The target was the flavodoxin-like domain of putative diflavin flavoprotein A 4 from Synechocystis sp.

Target sequence: VALIYASAYGNTATMARAIAQGLVKAGVAVETINCEIAEPNEIVEAIQACDGFIVGSPTLGSHAPVQIQTALGIVLSSATKTKLAGVFGSYGWSGEAIDLIENKLKDGGYRFGFEAIRIQFSPNLDALDVCTTSGANFA

Starting minibinder sequence: GRASREIVLLDSEHDRVVRIGIHKTARAVRLRSEDPDIRFEGRSLREAHEMLARKFGSRPSFRPRIRRLGRVVAARQ

Modelled complex:
Amino acid sequence: VALIYASAYGNTATMARAIAQGLVKAGVAVETINCEIAEPNEIVEAIQACDGFIVGSPTLGSHAPVQIQTALGIVLSSATKTKLAGVFGSYGWSGEAIDLIENKLKDGGYRFGFEAIRIQFSPNLDALDVCTTSGANFA
Amino acid sequence: GRASREIVLLDSEHDRVVRIGIHKTARAVRLRSEDPDIRFEGRSLREAHEMLARKFGSRPSFRPRIRRLGRVVAARQ
Repeated sequence: VALIYASAYGNTATMARAIAQGLVKAGVAVETINCEIAEPNEIVEAIQACDGFIVGSPTLGSHAPVQIQTALGIVLSSATKTKLAGVFGSYGWSGEAIDLIENKLKDGGYRFGFEAIRIQFSPNLDALDVCTTSGANFA
Repeated sequence: GRASREIVLLDSEHDRVVRIGIHKTARAVRLRSEDPDIRFEGRSLREAHEMLARKFGSRPSFRPRIRRLGRVVAARQ
């Protein structure tokens, strides 16, 4: 599984770690890609090598970060439709980035392994349990 | 430093989750972890994955994996 995320304040990275823990405990190895640092070719390689992918984003100013929008474009152009998809994110006022990602993947014809995880502000322990459980179910 | 890419896997011998940072340049791949026994430098990610598979007895799923529920993978470990 390729777990692709960007995290402005660390909240999305915390969720990503919890999802990865669920996947790994269910017997699935994960490659995580931090889009804030990664080059586009690293995303292409991870997408081409995986059977499933999960995209996580904060919502900043009613938008997904440019790095996430770039990564989503790579997914839509590079991932076969047989790959399982997942979406998660944190938000403050509204979750437009999460909706954008989910809608574009739906239009792309991908199946989802869990309902999109939407957490307002910082994830608490209950939200992290949802992330870990969702990772285990994605497996 | 922070790696843009990490491999996350289960070390079933010690029942722990291990995070391994990948530092790739045009010429080299280095693996770095808090576990000092996890060190690797070579020319390819394939070599790194083979080393991890030998060390932990499982394969990282960087290549296509058999999707599993009710799990054959656990039985093979």

All structures and outcomes described here were predicted by computation, and none was measured.

## Variant 1: position 2

With asparagine in place of the binder's Arg2, predicted binding was as poor as for the starting design. The edit removed a positive charge from the N-terminal loop, but neither version could be placed reliably on the target, so there were no contacts to compare. The starting design was retained.

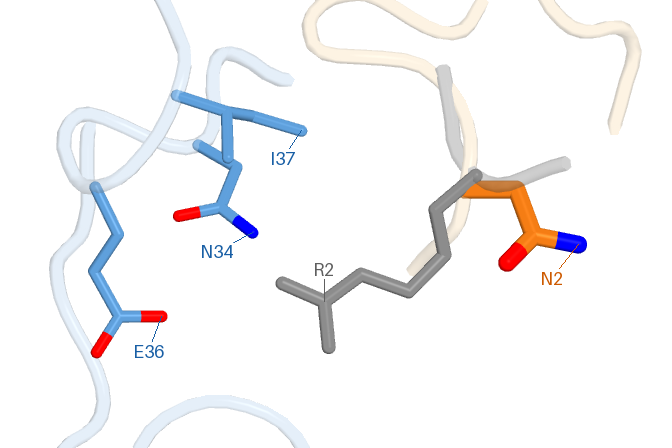
Asparagine (orange) in place of the binder's Arg2 (gray), with target residues Asn34, Glu36 and Ile37 in blue. Dashes in these pictures mark polar contacts in a single prediction; the discussion ignores those that don't recur across predictions.

## Variant 2: position 22

The second strand of the binder received lysine in place of Ile22, and the predicted outcome was equally poor binding. Exchanging a hydrophobic side chain for a charged one left the binding mode undefined, and the edit was dropped.

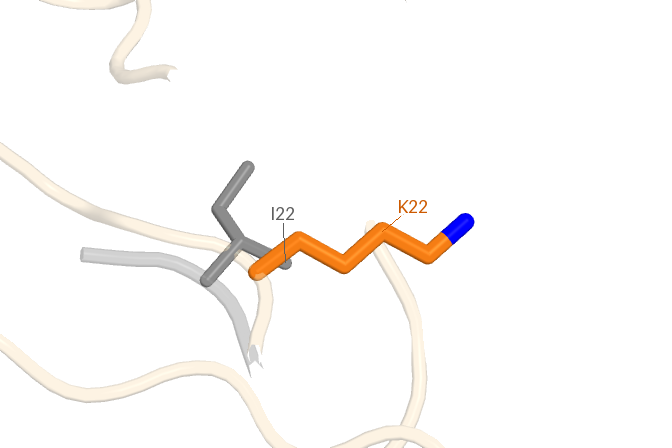
Lysine in place of Ile22, with the old binder laid onto the new pose and no target residue close enough to draw.

## Variant 3: positions 4, 9 and 65

For alanine in place of Ser4, phenylalanine in place of Leu9 and alanine in place of Arg65, the prediction was a large improvement over the starting design. The binder now adopted a defined position. Its loop residue Ala4 formed a backbone-to-backbone hydrogen bond with target Asn34 and lay against target Ile37 and Ala38. Phe9, in the binder's first strand, rested on target Ala29, which Ala65 in the second helix only grazed.

All three edits could suit a nonpolar contact surface, but their individual contributions could not be separated. They were carried forward together.

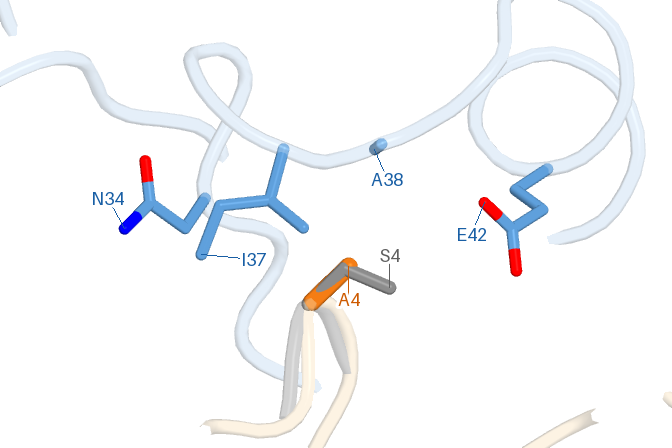
Alanine in place of Ser4, with target Asn34, Ile37, Ala38 and Glu42.

## Variant 4: positions 6 and 68

Modelling isoleucine in place of Glu6 together with isoleucine in place of Arg68 suggested far poorer binding than for the best design so far. Position 6, in the first strand, kept its backbone pairing with target Thr32. In the second helix, Arg68 had formed a salt bridge with target Glu31, hydrogen-bonded to the backbone of target Ala46 and Ala49, and lain against Ala49 and Cys50. Ile68 merely touched Glu31.

Elsewhere, binder residues Ile7, Phe9 and Arg71 lost packing contacts, and new salt bridges to target Lys25 and Glu42 evidently did not compensate. Either edit or both could have been responsible, and neither was kept.

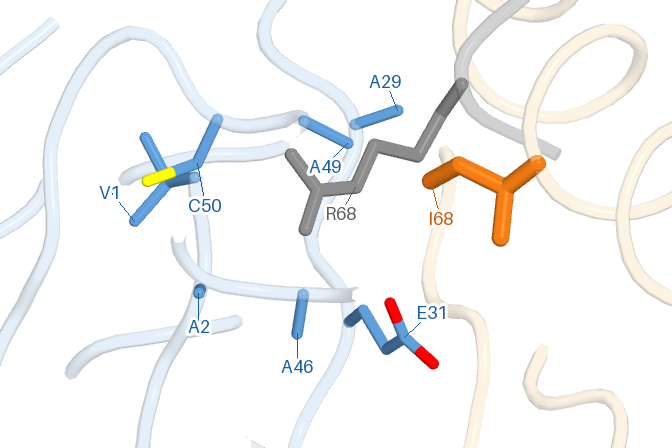
Isoleucine in place of Arg68, with target residues including Glu31, Ala46, Ala49 and Cys50.

## Variant 5: position 5

With lysine in place of Arg5, predicted binding was weaker than for the best design so far. From the first strand, arginine had formed salt bridges with both Glu31 and Glu45 of the target. Lysine kept the bridge to Glu31 and added packing against target Ile33, but it lost Glu45, and binder Ile7 lost its contact with Glu31. Arginine's broad guanidinium group probably spanned the acidic side chains in a way that lysine's single amino group could not. Arg5 stayed.

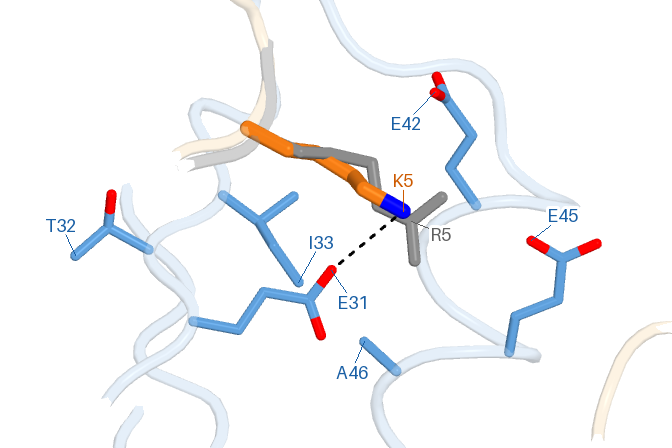
Lysine in place of Arg5, with target residues including Glu31, Ile33, Glu42 and Glu45.

## Variant 6: position 68

The binder was given leucine in place of Arg68, and the computed outcome was a slight improvement. Leucine gave up arginine's salt bridge and hydrogen bonds and settled against target Ala29, Val30 and Glu31. One helical turn away, binder Val72 gained a contact with target Ala49.

Polar groups must shed water to pair at an interface, which may explain why nonpolar packing served a little better here. Leu68 was carried forward.

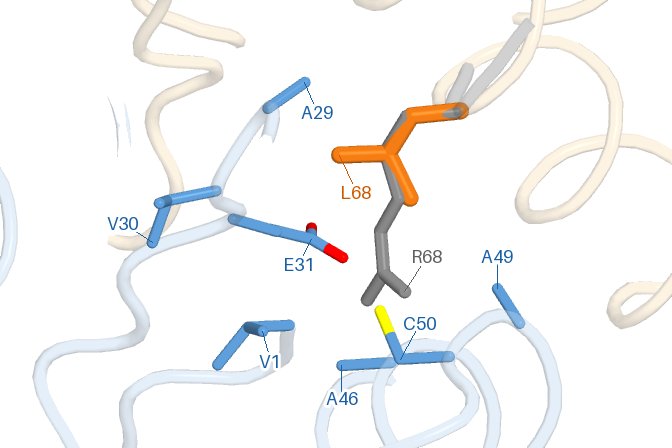
Leucine in place of Arg68, with target residues including Ala29, Val30, Glu31 and Ala49.

## Variant 7: position 8

For leucine in place of Val8, predicted binding was essentially unchanged. The first strand kept its backbone hydrogen bond with target Val30, although binder positions 8 and 10 both lost contact with target Val24. Binder Arg19 also lost its contact with target Arg17, a neighbour of like charge. Lost packing and relieved repulsion may have offset each other. Val8 was retained.

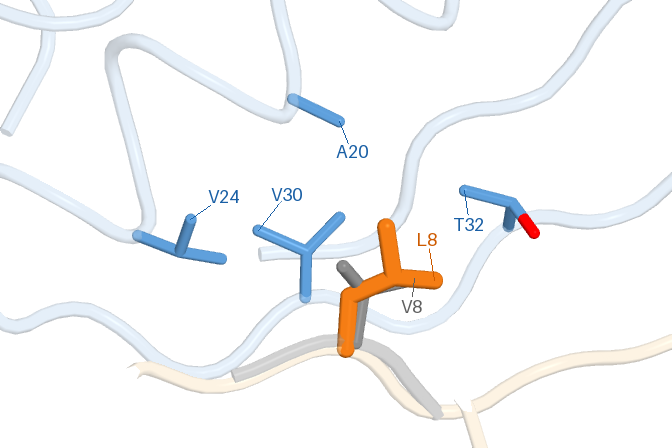
Leucine in place of Val8, with target Ala20, Val24, Val30 and Thr32.

## Variant 8: positions 4 and 19

Calculations on tyrosine in place of Ala4 and glutamate in place of Arg19 pointed to far poorer binding. Tyr4 preserved alanine's loop contacts and added packing and a hydrogen bond with target Glu42. In the second strand, Glu19 removed the like-charge pairing with target Arg17 but scarcely reached that residue.

Farther away, binder Arg71 lost its salt bridge with target Asp51 and its hydrogen bond to the backbone of target Ala49. These distant losses may have outweighed the local gains, though the decline could not be assigned to either edit alone. Both were discarded.

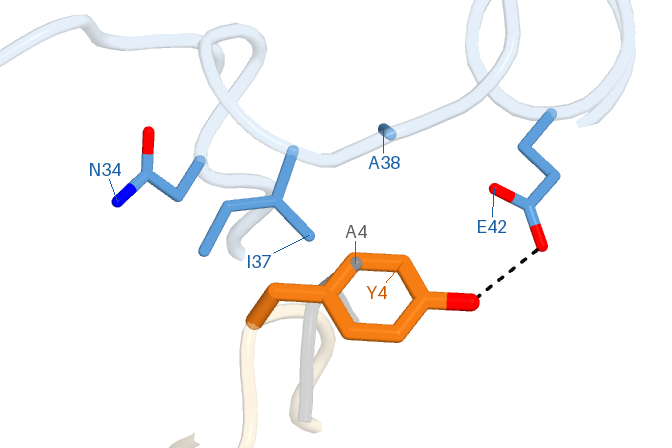
Tyrosine in place of Ala4, with target Asn34, Ile37, Ala38 and Glu42.

## Variant 9: positions 19, 29 and 52

With tryptophan in place of Arg19, isoleucine in place of Val29 and phenylalanine in place of Leu52, expected binding was about the same as for the best design so far. Trp19 lay against target Arg17 and Ala20 without the former like-charge pairing, and binder Lys24 gained a salt bridge with target Glu39. Binder positions 29, in the third strand, and 52, in the first helix, made no consistent target contact before or after. The contacts did not explain the absence of a gain, and none of the edits was kept.

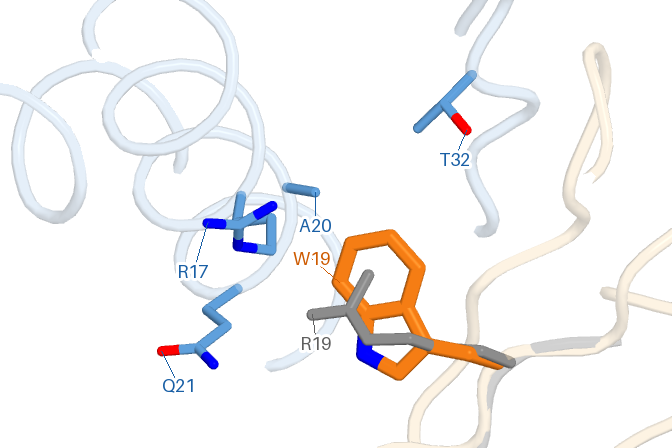
Tryptophan in place of Arg19, with target Arg17, Ala20, Gln21 and Thr32.

## Variant 10: position 68

The second helix received tryptophan in place of Leu68, and the predicted outcome was a decline. The large indole ring touched target Val1, Ala2, Glu31, Ala46, Ala49 and Cys50 and hydrogen-bonded to Glu31. However, leucine's contacts with target Ala29 and Val30 disappeared, as did the packing of binder Ile7 and Val72. Tryptophan probably made its wider contacts at the expense of its neighbours' fit. Leu68 stayed.

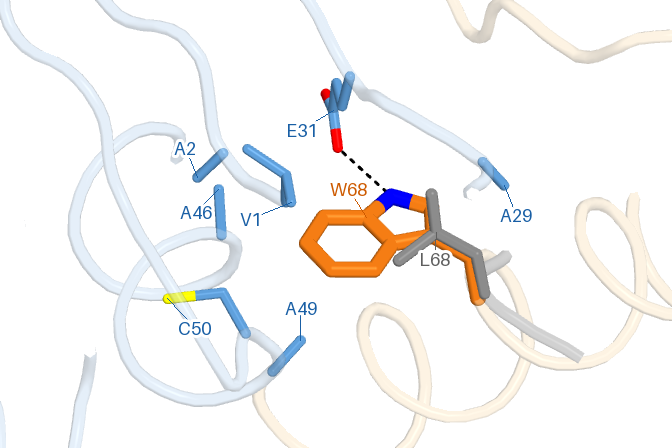
Tryptophan in place of Leu68, with target residues including Val1, Glu31, Ala46 and Ala49.

## Variant 11: positions 10 and 17

For tyrosine in place of Leu10 and isoleucine in place of Val17, the prediction was improved binding. The old residues, in the binder's first and second strands, had both rested on Val24 in a target helix. Their replacements kept that contact and reached farther along the helix, Tyr10 to Lys25 and Ile17 to Gln21. Binder Asp15 also gained a salt bridge with target Lys25.

Fuller coverage of this helix was a plausible cause, although neither edit was tested alone. Both entered the best design so far.

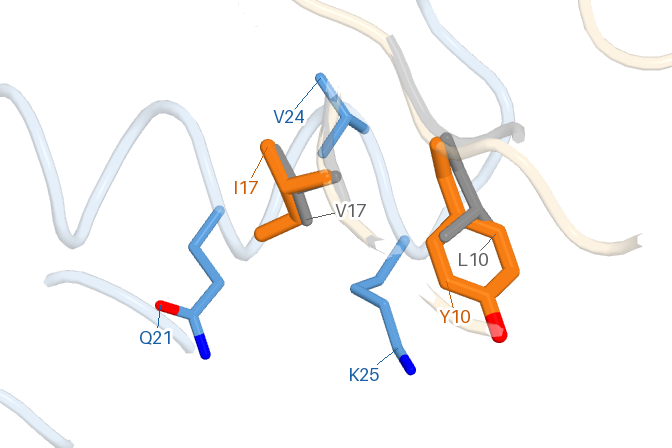
Tyrosine in place of Leu10 and isoleucine in place of Val17, with target Gln21, Val24 and Lys25.

## Variant 12: position 71

Modelling lysine in place of Arg71 suggested little change in binding. From the second helix, lysine preserved the salt bridge with target Asp51 and the packing against target Ala49, losing only the hydrogen bond to the Ala49 backbone. Here, unlike at position 5, either positive side chain appeared adequate. Arg71 was retained.

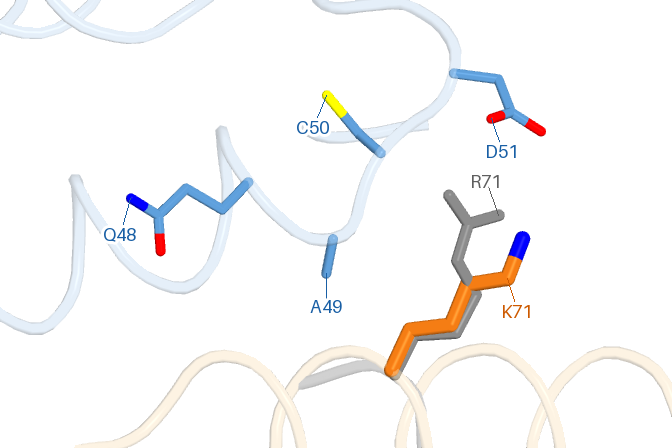
Lysine in place of Arg71, with target Gln48, Ala49, Cys50 and Asp51.

## Variant 13: position 76

With lysine in place of Arg76, computed binding was about the same as for the best design so far. At the end of the second helix, each side chain lay against target Glu45 and formed a salt bridge with it.

Binder Asp15 and Arg71 lost their salt bridges, and Arg71 its hydrogen bond, at no evident cost. This suggested that the same losses at Arg71 were not enough to explain the decline in variant 8. Arg76 stayed.

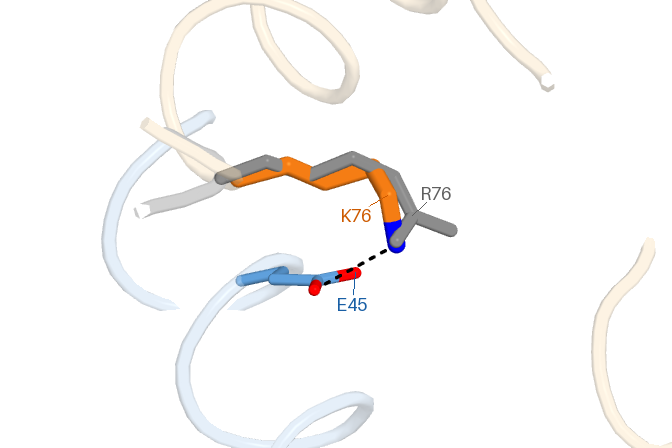
Lysine in place of Arg76, with target Glu45.

## Variant 14: position 2

The N-terminal loop was given proline in place of Arg2, and the predicted outcome was a slight improvement. Both residues only brushed target Ile37, so the contacts offered no explanation. Proline restricts backbone motion and may have steadied the loop leading into the first strand. The edit was kept.

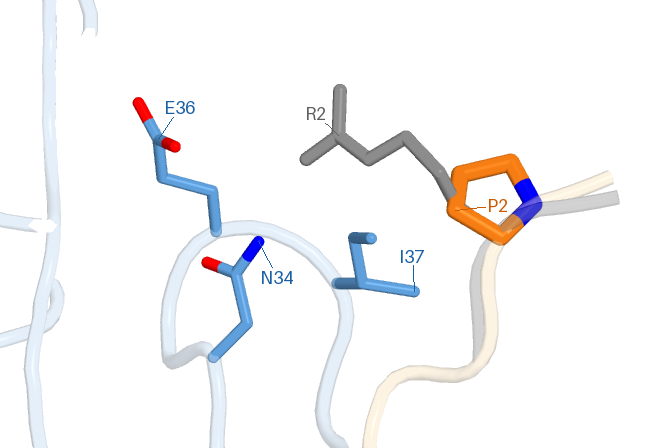
Proline in place of Arg2, with target Asn34, Glu36 and Ile37.

## Variant 15: position 75

For tryptophan in place of Ala75, the prediction was weakened binding. Alanine, in the second helix, had sat against target Glu45, and tryptophan extended this contact to target Gln48. Elsewhere, binder Pro64 met target Ala29, and the salt bridge with target Glu42 passed from binder Lys24 to Arg5. These contacts did not clearly account for the decline, though the bulky ring may have disturbed the seating of the helix. Ala75 was retained.

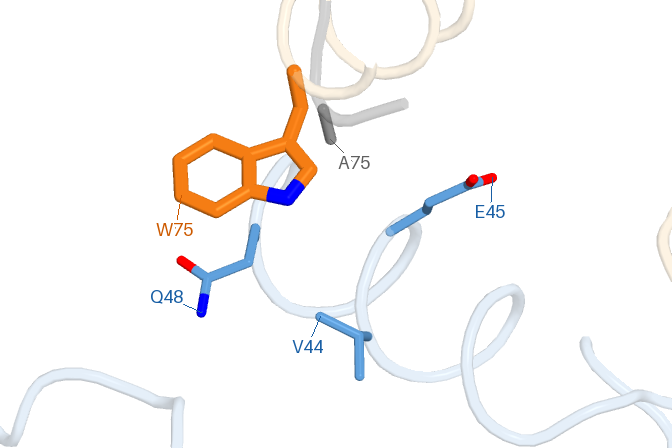
Tryptophan in place of Ala75, with target Val44, Glu45 and Gln48.

## The resulting design

The best design overall was variant 14, which was predicted to bind far better than the start and had a confidently modelled interface. It carried the new residues Pro2, Ala4, Phe9, Tyr10, Ile17, Ala65 and Leu68.

Final sequence: GPAAREIVFYDSEHDRIVRIGIHKTARAVRLRSEDPDIRFEGRSLREAHEMLARKFGSRPSFRPAIRLLGRVVAARQ

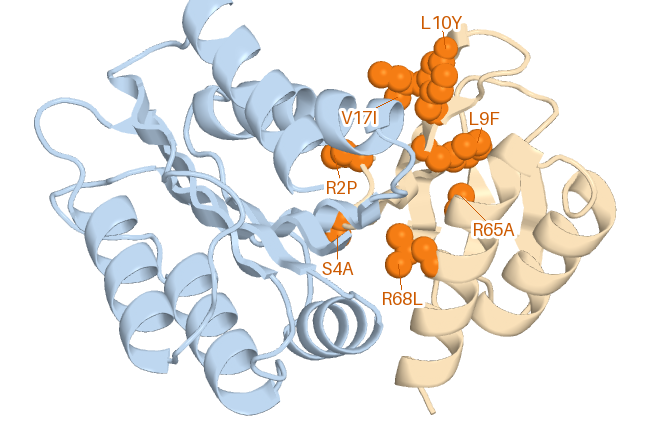
The final complex, with the target in pale blue, the binder in pale orange and the side chains that differ from the start as orange spheres.

The predictions favored a binder whose backbone at positions 4, 6 and 8 paired with Asn34, Thr32 and Val30 of a target strand. A defined interface appeared when Ala4, Phe9 and Ala65 were introduced together. Beside the paired strand, binder Val8, Tyr10 and Ile17 supplied aliphatic and aromatic surface to cover the target helix around Val24. On the binder's second helix, the preferred residues were a medium-sized leucine at 68, against target Ala29 to Glu31, and a small alanine at 75.

The target's acidic residues were matched by positive side chains. Arginine was favored at binder position 5, where it bridged target Glu31 and Glu45, whereas either arginine or lysine served at 71 and 76, opposite target Asp51 and Glu45. The predictions argued against lysine at 5, tryptophan at 68 or 75, and the combinations of Ile6 with Ile68 and Tyr4 with Glu19, even where the new side chains touched more of the target.